User: The target is a 3'-phosphate/5'-hydroxy nucleic acid ligase from a marine sediment metagenome, possibly just one domain: MIKLRYEVNKISDYKWEIPKGQKEGMKVPCIIFANEDLLIKADQDNALEQVVNVATLPGVVKASFAICP

The starting binder is a nanobody, numbered sequentially along its chain: EVQLVESGGGVVQPGGSLRLSCAASGSSVSTNIMAWYRQAPGKQRELVALIIPSGITQSADSVKGRFTISRVNAKDTVYLQMNSLRPEDTALYYCYMQEYLGGKLTDYWGQGTLVTVSS

How does it sit?

Model: All structures and binding changes here are computed, not measured. The binder's Ile33, Leu50, Ile52 and Pro53 cover a helical face formed by the target's Gln50, Asn53 and Val54. Binder Tyr37 and Tyr96 meet the following loop at target Pro58. Binder Gln98 and Tyr100 hydrogen-bond to target Thr56 and Glu49, respectively, and binder Asp61 forms a salt bridge with target Lys62.

User: Leu50 in CDR2 packs against target Val54, and Tyr96 in CDR3 against target Leu57 and Pro58. How does predicted affinity change with Leu50Tyr plus Tyr96Asp?

Model: It falls, and no reliable pose emerges. A charge beside that nonpolar loop may be costly, but either mutation could be responsible.

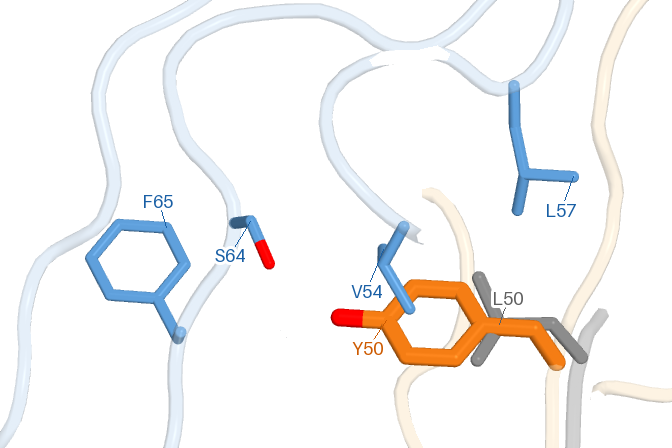
Leu50Tyr near target Val54, Leu57 and Phe65, with the old side chain gray, the new one orange and target residues blue. Dashes in these pictures mark polar contacts in a single prediction; the discussion ignores those that don't recur across predictions.

User: Ile33 in CDR1 touches target Asn53, Val54 and Leu57, while Ile52 touches target Gln50. Is Ile33Val with Ile52Tyr better, worse or the same?

Model: Worse, as predicted. Tyr52 reaches target Val54 and hydrogen-bonds to target Ser64 and the Phe65 backbone, but Val33 keeps only target Val54, and binder Leu50, Gln58 and Tyr96 each lose a contact. Those losses may outweigh the new bonds.

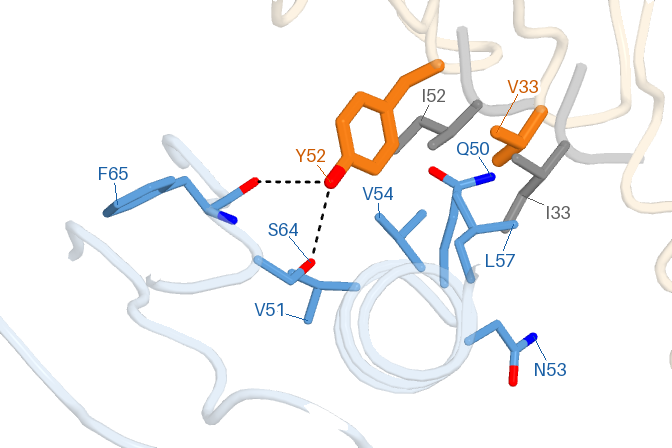
Ile52Tyr and Ile33Val near target Gln50, Val54, Ser64 and Phe65.

User: Ser54 in CDR2 only grazes target Gln50. Does Ser54Gly affect binding?

Model: It seems to: predicted binding weakens, and the pose becomes uncertain. So faint a contact hardly explains that, though glycine might loosen the loop.

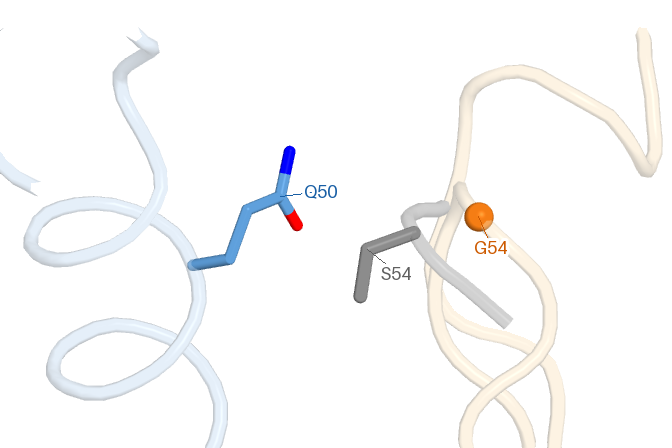
Ser54Gly beside target Gln50.

User: Asp107 in CDR3 brushes target Pro58. Is Asp107Val enhancing, neutral or detrimental?

Model: Detrimental in the prediction. The binder finds no dependable placement, and the contacts don't reveal why.

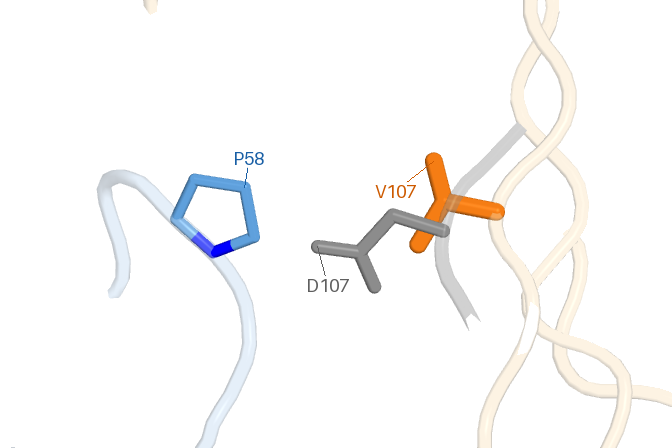
Asp107Val beside target Pro58.

User: Ile52 rests on target Gln50, and Tyr96 on target Leu57 and Pro58. Describe the effect of Ile52Val with Tyr96Trp.

Model: Predicted affinity falls sharply, leaving no trustworthy pose. Valine may underfill its space or tryptophan may crowd the loop, but their effects can't be separated.

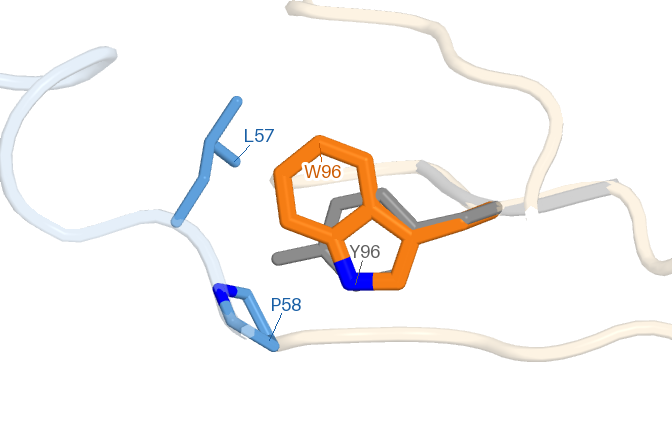
Tyr96Trp, laid onto the earlier design's pose, beside target Leu57 and Pro58.

User: Tyr100 in CDR3 packs against target Glu49 and hydrogen-bonds to it. How does Tyr100Leu compare with the running best, still the starting design?

Model: It is predicted to be about the same. Leu100 only skims target Glu49 and Asn53, and binder Leu105 leaves target Thr56. The tyrosine's ring and hydrogen bond appear dispensable.

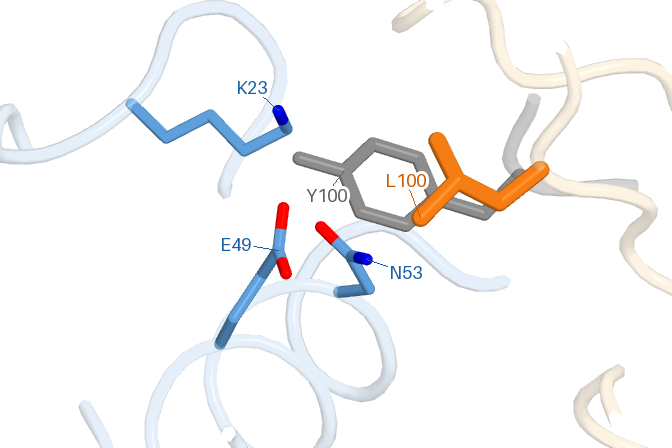
Tyr100Leu near target Lys23, Glu49 and Asn53.

User: Tell me whether Ser54Gly with Tyr100Asp affects binding, given those residues' contacts with target Gln50 and Glu49.

Model: It doesn't appear to, in the model. Gly54 makes no lasting contact. Asp100 hydrogen-bonds to target Asn53 but lies near the like-charged target Glu49, and binder Trp109 gains target Pro58. Since Ser54Gly alone does worse, Asp100 may be compensating.

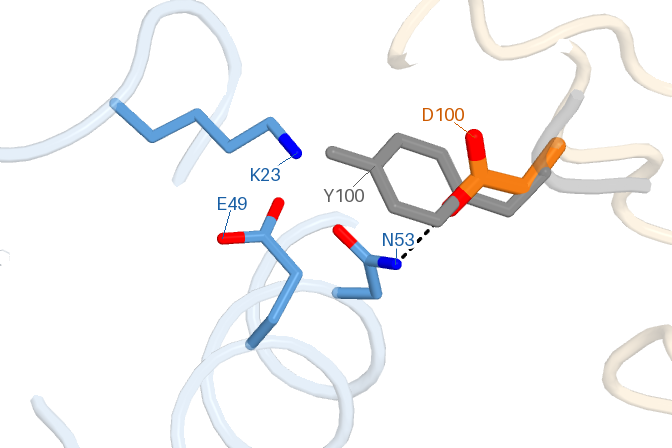
Tyr100Asp near target Lys23, Glu49 and Asn53.

User: Classify Tyr100Asn, which replaces the same partner of target Glu49.

Model: Enhancing, by prediction, so it becomes the running best. Asn100 touches target Glu49 and Asn53 only lightly, while binder Trp109 gains target Pro58 and Leu105 loses target Thr56. A small, neutral, polar residue may suit this edge, avoiding both bulk and repulsion, though the contacts alone don't settle it.

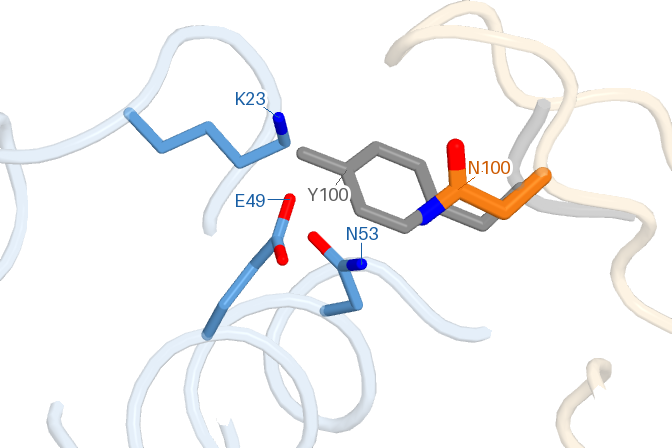
Tyr100Asn near target Lys23, Glu49 and Asn53.

User: Ile33 covers target Asn53, Val54 and Leu57, and Leu105 in CDR3 also touches that Asn53. What happens with Ile33Pro plus Leu105Ile?

Model: Predicted affinity drops steeply, with no convincing pose. Proline could distort the backbone and remove central packing, although Leu105Ile may contribute too.

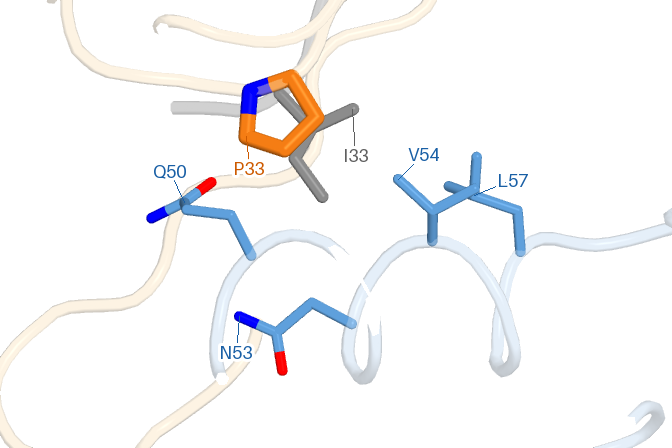
Ile33Pro facing target Gln50, Asn53, Val54 and Leu57.

User: In the running best, Leu50 packs on target Val54, and Ser54 hydrogen-bonds to target Gln50 through side chain and backbone. Is Leu50Tyr with Ser54Leu better, worse or the same?

Model: Better in the prediction, and both carry forward. Tyr50 spans target Val54 and Leu57. Leu54 keeps the backbone bond and packs against target Ala47 and Gln50. Binder Leu47 and Leu105 gain target Val60 and Lys23, respectively, though binder Gln58 loses its bond to target Phe65. Broader nonpolar coverage probably helps, but neither mutation can take sole credit.

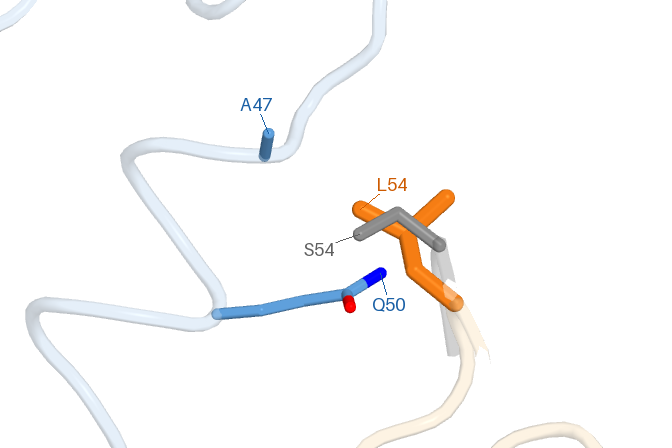
Ser54Leu beside target Ala47 and Gln50.

User: Pro53 in CDR2 leans on target Gln50, and Tyr96 on target Leu57 and Pro58. Does Pro53Asn with Tyr96Val affect binding?

Model: It doesn't appear to: predicted binding is about level. Asn53 of the binder packs on target Ala47 and Gln50, bonds to the target Asp45 backbone, and takes over from Leu54 in making a backbone bond to that Gln50. Val96 loses steady contact, so gains and losses may cancel.

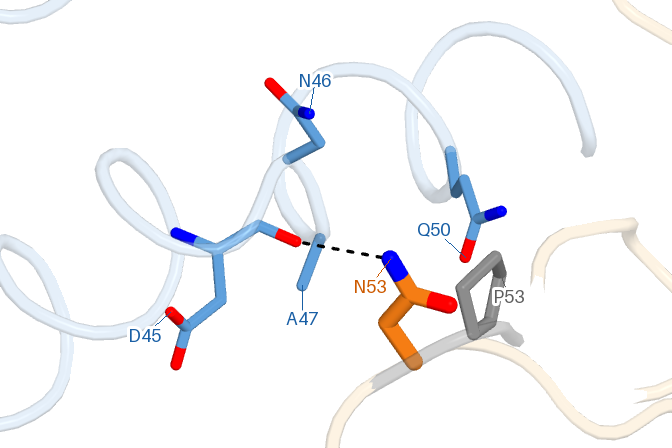
Pro53Asn near target Asp45, Asn46, Ala47 and Gln50, with the old binder laid onto the new pose.

User: Tyr50 lies across target Val54 and Leu57. Is Tyr50Gly enhancing, neutral or detrimental?

Model: Strongly detrimental, as modelled. Gly50 has no stable contact, and although binder Ile52 and Ile56 pick up target Phe65, that doesn't compensate. The hydrophobic patch probably needs a substantial side chain over it.

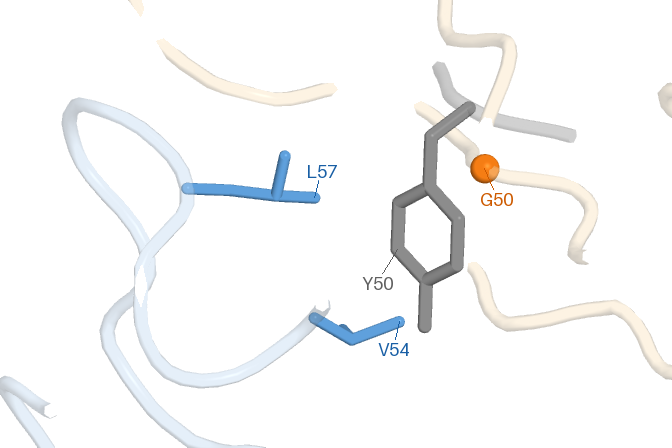
Tyr50Gly opposite target Val54 and Leu57.

User: Leu54 packs on target Ala47 and Gln50, with a backbone hydrogen bond to the latter. Describe the effect of Leu54Pro.

Model: Predicted affinity falls. Pro54 keeps both packing partners but loses the bond. Proline has no backbone NH to donate and restricts the loop's shape, either of which could explain the decline.

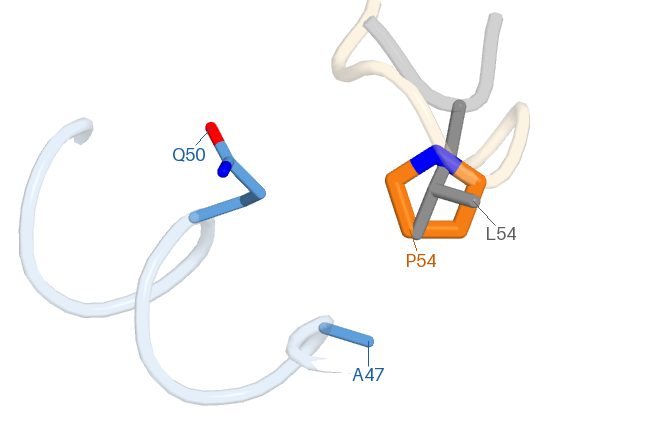
Leu54Pro beside target Ala47 and Gln50.

User: Gly103 in CDR3 makes only glancing contact with target Lys23 and Glu49. How does Gly103Tyr compare with the running best?

Model: About the same, computationally. The tyrosine finds no consistent partner, so its bulk likely stays outside the interface.

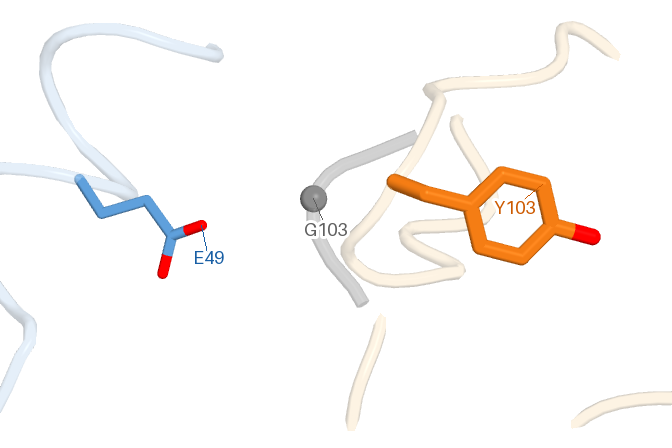
Gly103Tyr near target Glu49.

User: Pro53 still packs against target Gln50. Tell me whether Pro53Leu affects binding.

Model: It seems to: predicted binding improves, giving a new running best. Leu53 packs on target Asn46, Ala47 and Gln50 and makes a backbone bond to that Gln50, while Leu54 loses its own. Binder Thr31 and Ile33 also engage target Gln50, and Tyr50 bonds to the target Phe65 backbone, while Ile33 and Tyr50 leave target Leu57.

The design carrying Pro53Asn shifts similarly, so removing proline probably lets the loop reseat, with leucine adding packing.

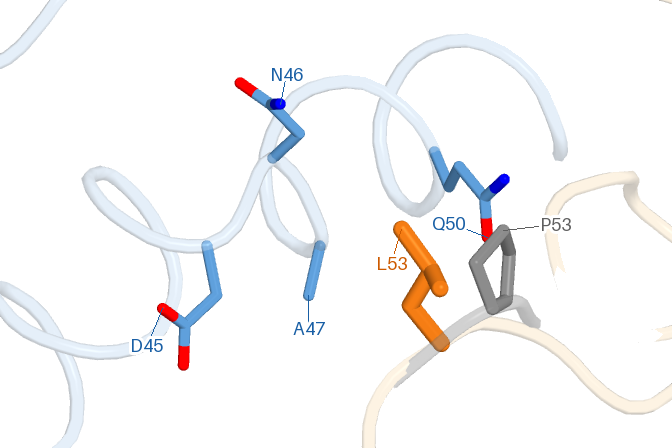
Pro53Leu near target Asp45, Asn46, Ala47 and Gln50, with the old binder laid onto the new pose.

User: Ile33 now sits against target Gln50, Asn53 and Val54. Classify Ile33Leu.

Model: Detrimental to predicted affinity. Leu33 trades target Gln50 for Leu57, and binder Gln98 loses both its hydrogen bond to target Thr56 and its packing on that Leu57. Leucine branches farther from the backbone than isoleucine, which may push Gln98 aside.

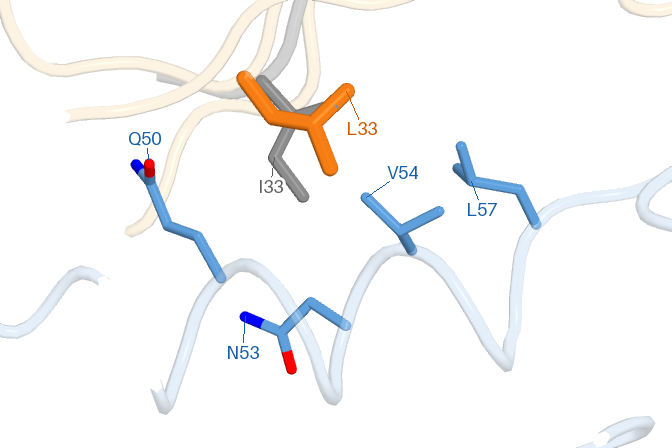
Ile33Leu facing target Gln50, Asn53, Val54 and Leu57.

User: Which design is best overall?

Model: The one combining Leu50Tyr, Pro53Leu, Ser54Leu and Tyr100Asn, which has a confidently modelled interface and is predicted to bind far better than the start: EVQLVESGGGVVQPGGSLRLSCAASGSSVSTNIMAWYRQAPGKQRELVAYIILLGITQSADSVKGRFTISRVNAKDTVYLQMNSLRPEDTALYYCYMQENLGGKLTDYWGQGTLVTVSS

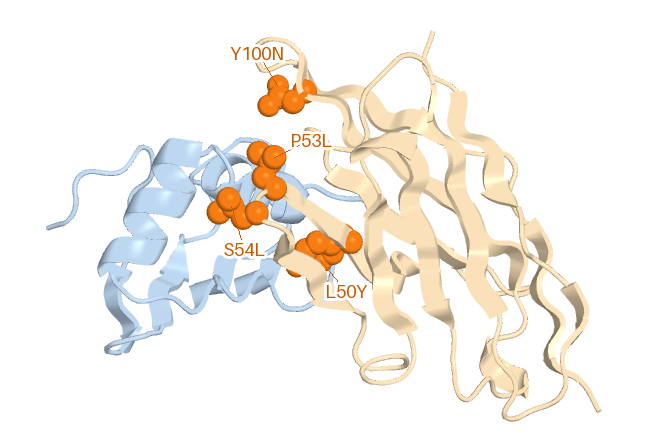
The whole final complex, with the target pale blue, the binder pale orange and side chains that differ from the start as orange spheres.

User: What does this target want from a binder?

Model: The predictions favor close, largely nonpolar packing along its helical face. Keep isoleucine at binder position 33, over target Gln50, Asn53 and Val54, and a large residue such as tyrosine at 50. Leucines at binder 53 and 54 cover the patch around target Ala47, while backbone bonds from Thr31 and Leu53 hold target Gln50. At binder 100, small, neutral asparagine does best, and in the final model it hydrogen-bonds to target Glu49.

Around that core, the favored design retains binder Tyr37 on target Pro58, Tyr96 on target Leu57, Gln98 bonded to target Thr56, and Asp61 paired with target Lys62, though none is tested alone.

The predictions argue against glycine at binder 50, proline at 53 or 54, reshaping Ile33, and valine at 107. Glycine at 54 is risky, and extra bulk at 103 offers no apparent gain.